# Designing a helical minibinder against HicA

A tyrosine on one helix of the bacterial toxin HicA anchors this binding site, with strands and polar loops alongside it. The starting design is a helical minibinder of 94 residues. All complexes described here are computer models, and the binding outcomes are predictions drawn from them, not measurements.

Target sequence: MKEITEDIAMLQQRIASIKFNELVRICDRWFGNPRINGGSHRVYAMPWPGDPRVNIQQGRGNTAKAYQVKQVIDALSRLEGQHGSA

Starting binder: LLEEFREGIEGLYERIEELREGLAELGILEEFEDDFADNRKVLERMERIIERIKKASGEERDKLIDQFIFLLGAVANDLRTMARWIADKRAALQ

In silico complex, binder last:
């Protein structure tokens, strides 16, 4: 899918600069509704067991945490590969 | 059950200290202090949830247990993600 490839590329270029609300939009688009249970964490269910798992939370202000963005990139990359031939 | 929950919290506090030591060795600990503060706040909340579980019954108790398990997993996952990032950073510096 071309759109997921574009989101991955944008995240790779903007790991240090992407805002939290932008990261949320991408995660909601590809992973669906997160679980939010009594905290700041947004936990997305993955279609696979184990890692990568996606858990994001807002940093100070409207910032995203770089190590979480990298995990989102890894998860999107795996999702992109799984939409190839099965 | 509650003993396992307390052990889980203690294990995550220990994991935080391990990660802090690794980041200090790399000279980048300060960049993560806010992230560790966030995780400690969740752990403190989980400690309070244990106390609420002791006093609750029925459906309320079940909901609190579910909330605890969710938060335990969320913190564990965040620390594992951070550990992976630190490992990549350490390799790049060598």

The binder faces HicA with helices 2 and 3, and its F32, D35, D78, T81, M82 and W85 surround that tyrosine, target Y67. Each round makes substitutions in the best design so far.

## Helix 3 and its polar contacts

Round 1 makes D78Y+R80N, and modelled binding moves sharply downward from the start. Binder D78 hydrogen-bonds to target Y67 and Q68, while binder R80 forms a salt bridge with target D51. The variant has no reliable placement on HicA. A bulky ring may not fit where the short carboxylate sits, though the loss of the arginine could also matter.

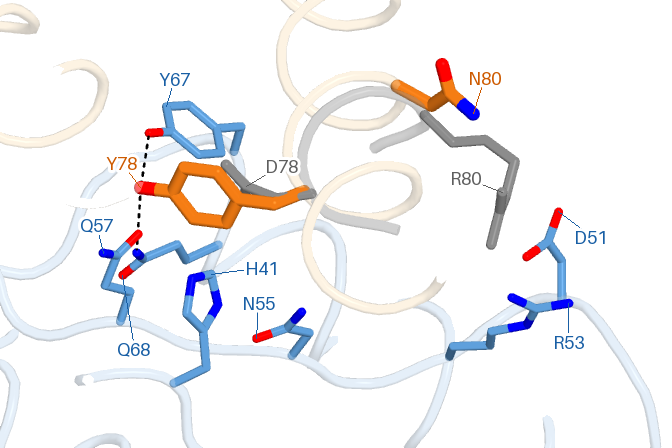
D78Y+R80N, with old side chains in gray, new ones in orange, and target residues including D51, R53, Y67 and Q68 in blue. Throughout, dashed lines are the polar contacts of just the one model drawn; the text goes by what most predictions agree on, which may be fewer bonds.

In round 2, D38L+D66P+D78E compromises predicted affinity. Binder D38, on helix 2, and D66, on helix 3, pair with target K65 and R35 respectively, and neither replacement carries a charge. Proline can also disrupt a helix, and glutamate lengthens the acid at position 78. With no dependable model of the complex, these possible causes cannot be separated.

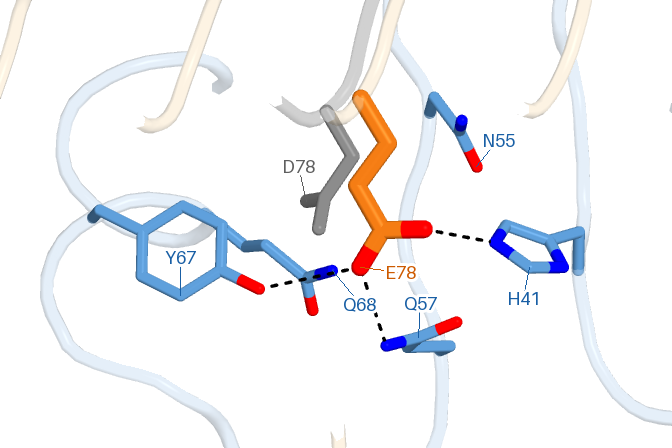
D78E beside target H41, N55, Q57, Y67 and Q68.

Carrying A74W+N77K+R80K in round 3, the binder is predicted to be far weaker than the starting design. Before the change, binder A74 rests against target H41 and binder N77 against target R53; afterwards, the binding geometry is uncertain. Tryptophan may crowd the histidine, and lysine at 77 would bring a positive charge close to the target arginine.

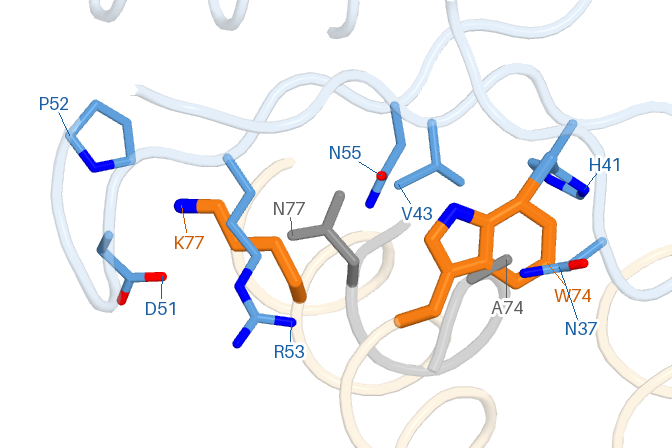
A74W+N77K among target H41, V43, D51, R53 and N55.

If the binder takes on R45E+A74S+T81S, as in round 4, its engagement is expected to stay about the same. Binder E45 loses the arginine's hydrogen bond to the target G38 backbone, and S81 keeps target Y67 but lets go of Q71. Binder S74 lies against target V43 instead of H41. Elsewhere, new hydrogen bonds to target Y67 and N55 may offset the salt bridges lost by binder D38 and D66. The starting design stays.

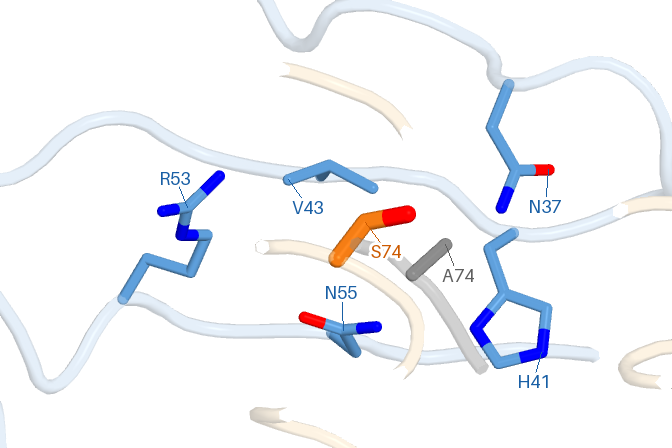
A74S with target H41, V43 and N55.

## Helix 1 and the patch at target H41

In round 5, modelled binding after L12N moves neither up nor down. The position is on helix 1, where neither leucine nor asparagine keeps contact with HicA, which may explain the indifference. The substitution is not retained.

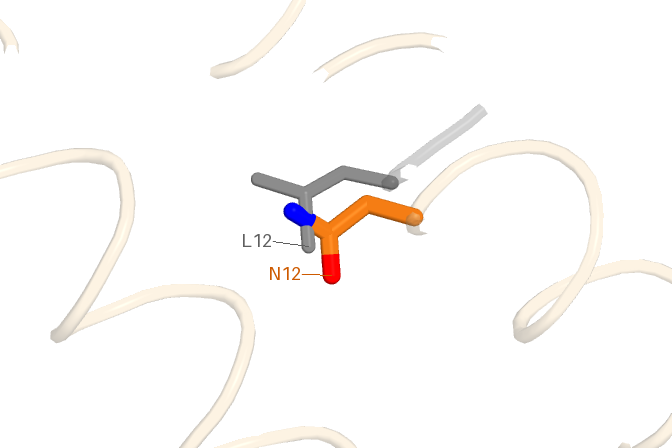
L12N, with no target residue near enough to draw.

In round 6, A74T boosts predicted affinity and gives the new best design so far. Threonine still sits against target H41, although the position's backbone hydrogen bond to target N55 disappears. Binder D38 also gains contact with target Q57. The small branched side chain plausibly fills the space by the histidine better than alanine does.

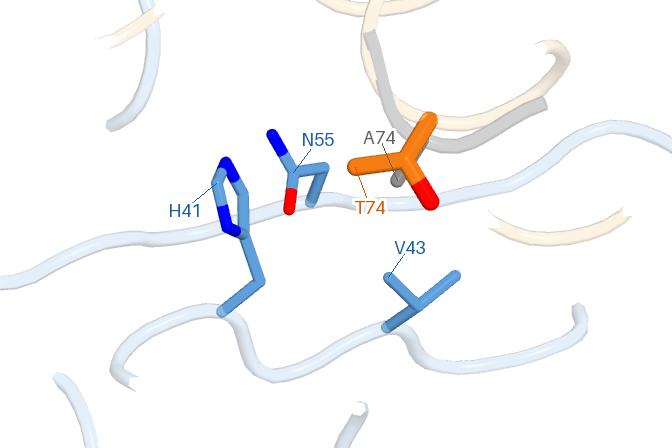
A74T next to target H41, V43 and N55.

## Helix 2 and the target loops

With D35S+V42L in round 7, the binder is predicted to be much the same as the best design so far. Binder S35 trades the aspartate's salt bridge to target K65 for hydrogen bonds to K65 and Y67. Binder L42 settles against target H41, which valine only grazes, while binder D38 loses its contact with target Q57. The exchanges appear to balance, and neither substitution is kept from this round.

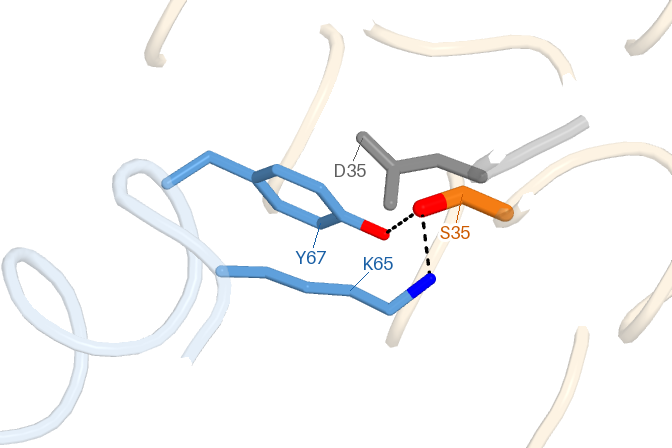
D35S facing target K65 and Y67.

If the binder takes on R45Q+D66Y+Q67N, in round 8, its modelled engagement is impaired. Binder R45 hydrogen-bonds to the backbone of target N37 at this stage, whereas glutamine makes no lasting contact. Binder Y66 lies against target R35 and hydrogen-bonds to it, but the salt bridge is gone. Position 67 stays marginal. Losing charged anchors on this loop is a plausible cause.

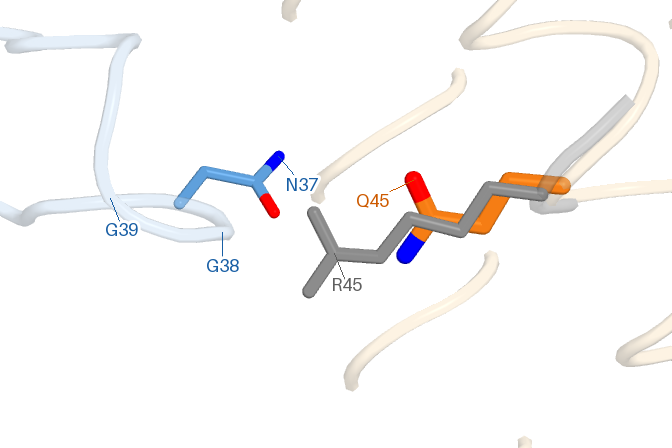
R45Q near target N37, G38 and G39.

Round 9 makes D35S+D38S+T81A, and computed binding moves upward, so all three are carried forward. Both aspartates give up salt bridges to target K65. In their place, binder S35 hydrogen-bonds to target K65 and Y67, and binder S38 to target Q57. On helix 3, A81 keeps contact with target Y67 without threonine's hydrogen bond to Q71. Binder R84 picks up a salt bridge to target D74, while nearing the like-charged target K70. Smaller side chains may let the helices seat better, but no single substitution can take the credit.

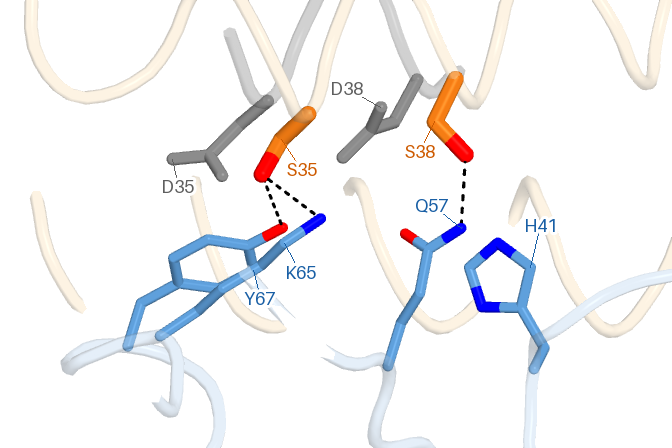
D35S+D38S with target H41, Q57, K65 and Y67.

In round 10, S38N+N39Q+D78V severely compromises predicted affinity, and the model cannot place the variant with confidence. Beforehand, binder S38 bonds to target Q57, binder N39 brushes target H41, and binder D78 hydrogen-bonds to target N55, Y67 and Q68. Valine's side chain cannot supply those bonds, which makes it a likely contributor, though it is not tested alone.

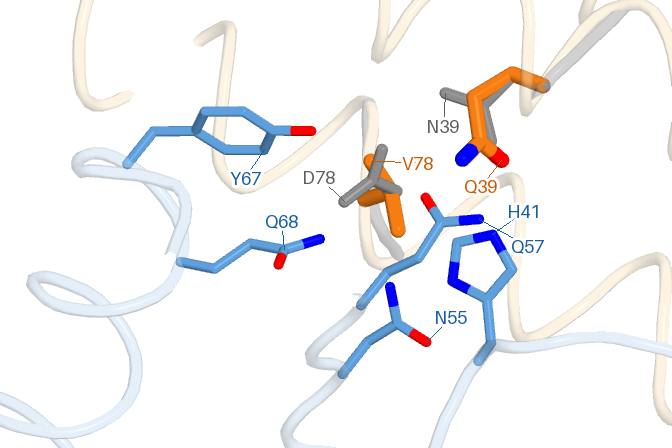
D78V+N39Q laid onto the earlier design's pose, with target H41, N55, Y67 and Q68.

## The aromatic residues of helix 3

Carrying F70Y in round 11, the binder is predicted to be weaker than the best design so far. Both rings lie against target R35, N37 and V43. Tyrosine adds a hydrogen bond to the backbone of target R35, and its own backbone bonds to target R53. These contacts do not explain the loss; perhaps taking the hydroxyl out of water costs more than it returns.

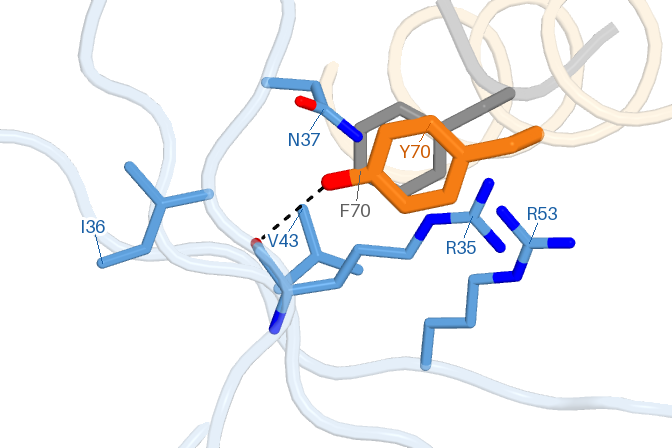
F70Y among target R35, N37, V43 and R53.

With S35T+W85F in round 12, engagement is expected to be greatly impaired. Binder W85 spans target I15, A66, Y67 and K70, but phenylalanine reaches only Y67. Binder T35 also touches that tyrosine, yet lacks serine's hydrogen bonds to it and to target K65. Either loss could contribute.

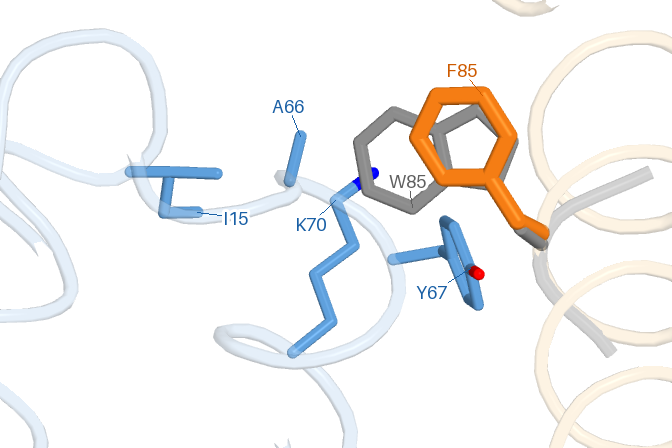
W85F against target I15, A66, Y67 and K70.

In round 13, modelled binding after F70H moves steeply downward. Phenylalanine covers target R35, N37 and V43, while the histidine variant finds no convincing bound arrangement. Taken with F70Y, this suggests that the patch prefers a wholly nonpolar ring.

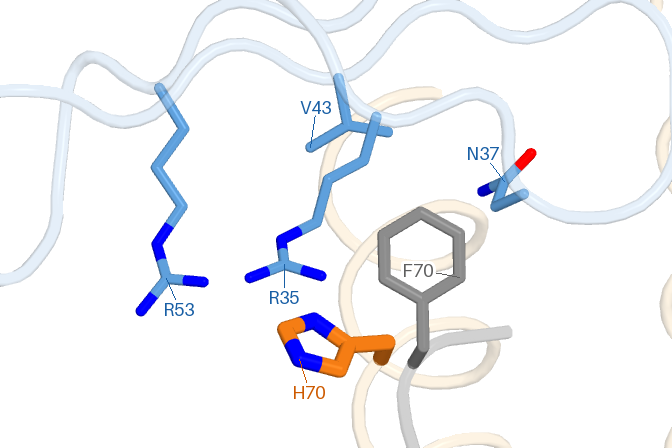
F70H beside target R35, N37, V43 and R53.

## The rim and positions away from the target

In round 14, Q67E+L79H boosts predicted affinity, and both helix 3 substitutions are kept. Binder Q67 has no consistent contact, whereas glutamate just reaches target R35 and N37. Position 79 makes no steady contact with either side chain. Attraction between the new acid and the target arginine may help, but the contacts are too faint to establish that.

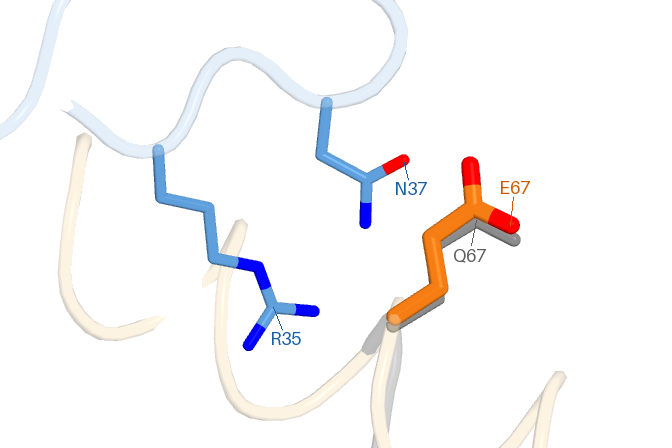
Q67E near target R35 and N37.

Carrying Y13R+G22A in round 15, the binder is predicted to be stronger, and it becomes the best design so far. Both positions are on helix 1 and have no lasting contact with HicA before or after, so the interface offers no explanation. Alanine favors a helix more than glycine does and might steady the fold, but its effect is not separated from the arginine's.

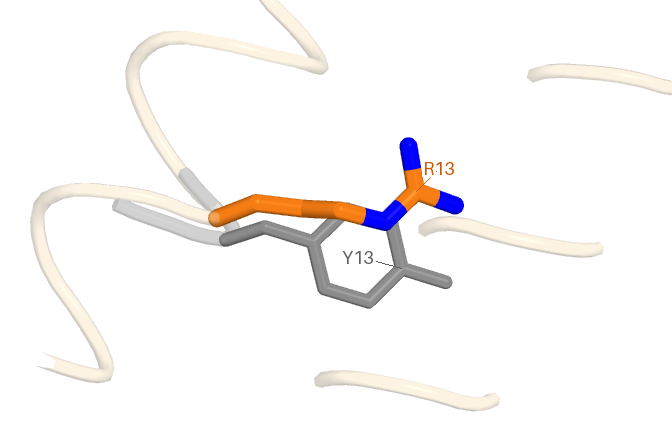
Y13R, with no target residue within drawing range.

## Helix 3 against target H41 and Y67

If the binder takes on F32I+T74Y+W85N, in round 16, its predicted engagement is badly impaired. The original F32 and W85 both lean on target Y67, and binder T74 now fits against target H41 and V43. No trustworthy complex emerges for the variant. It may suffer both from lost aromatic cover around the target tyrosine and from crowding at position 74.

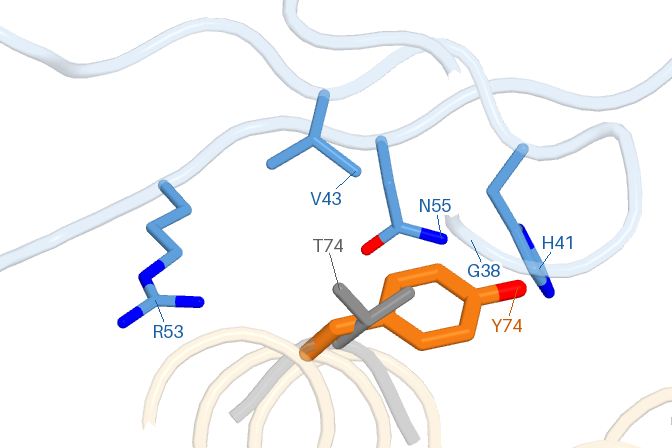
T74Y laid onto the earlier design's pose, with target H41, V43, R53 and N55.

In round 17, computed binding after W85M moves far downward. Methionine retains target Y67 but loses the tryptophan's contacts with target I15, A66 and K70. Because this substitution comes alone, the loss traces to position 85, where the broad indole ring apparently covers a surface that smaller side chains cannot span.

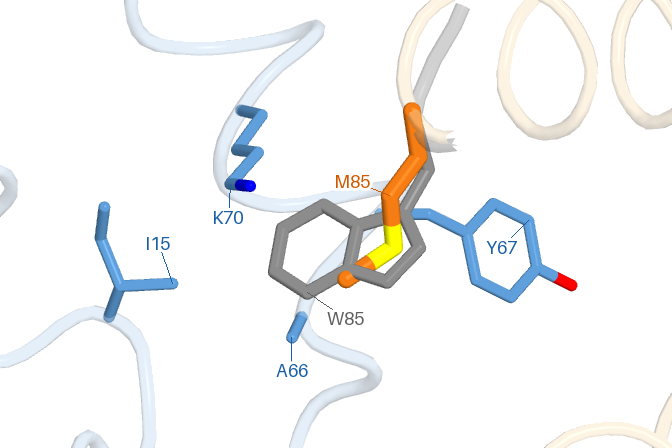
W85M with target I15, A66, Y67 and K70.

## The whole interface

The best design overall comes from round 15 and carries Y13R+G22A+D35S+D38S+Q67E+A74T+L79H+T81A. It is predicted to bind far better than the start, and its interface is modelled with confidence.

Final binder: LLEEFREGIEGLRERIEELREALAELGILEEFEDSFASNRKVLERMERIIERIKKASGEERDKLIDEFIFLLGTVANDHRAMARWIADKRAALQ

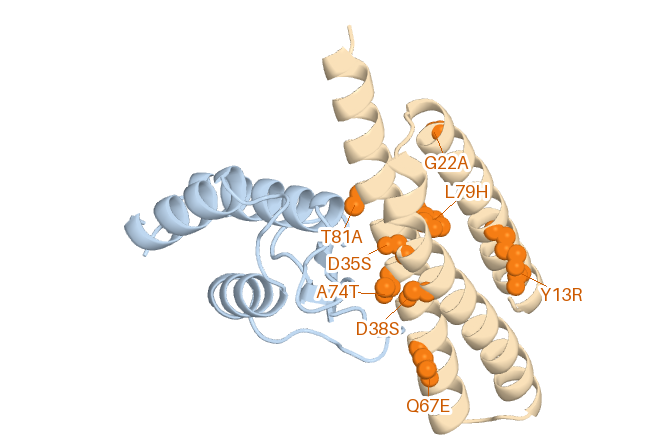
The final complex, with the target in pale blue, the binder in pale orange, and side chains that differ from the start as orange spheres.

The predictions favor a binder that encloses target Y67 with F32, A81, M82 and a tryptophan at 85, and that lays a nonpolar phenylalanine at 70 across target R35, N37 and V43. Between these patches, they favor a compact threonine at 74 against target H41 and V43. Positions 70, 74 and 85 have the clearest support, since each is tested alone.

Among polar contacts, the favored design keeps binder D78 for its hydrogen bonds to target N55, Y67 and Q68. Every variant replacing it fares worse, though always with other substitutions present. Serines at binder positions 35 and 38 suit target K65, Y67 and Q57 when introduced together with A81. Around the edge, binder D34, D66 and D88 offer acids to target R60, R35 and K70, while binder R84 pairs with target D74 and binder R45 holds the target N37 backbone.

The predictions argue against a polar ring at 70 or a smaller side chain at 85. More tentatively, they also disfavor bulky aromatics at 74, proline within helix 3, and giving up the aspartate at 78.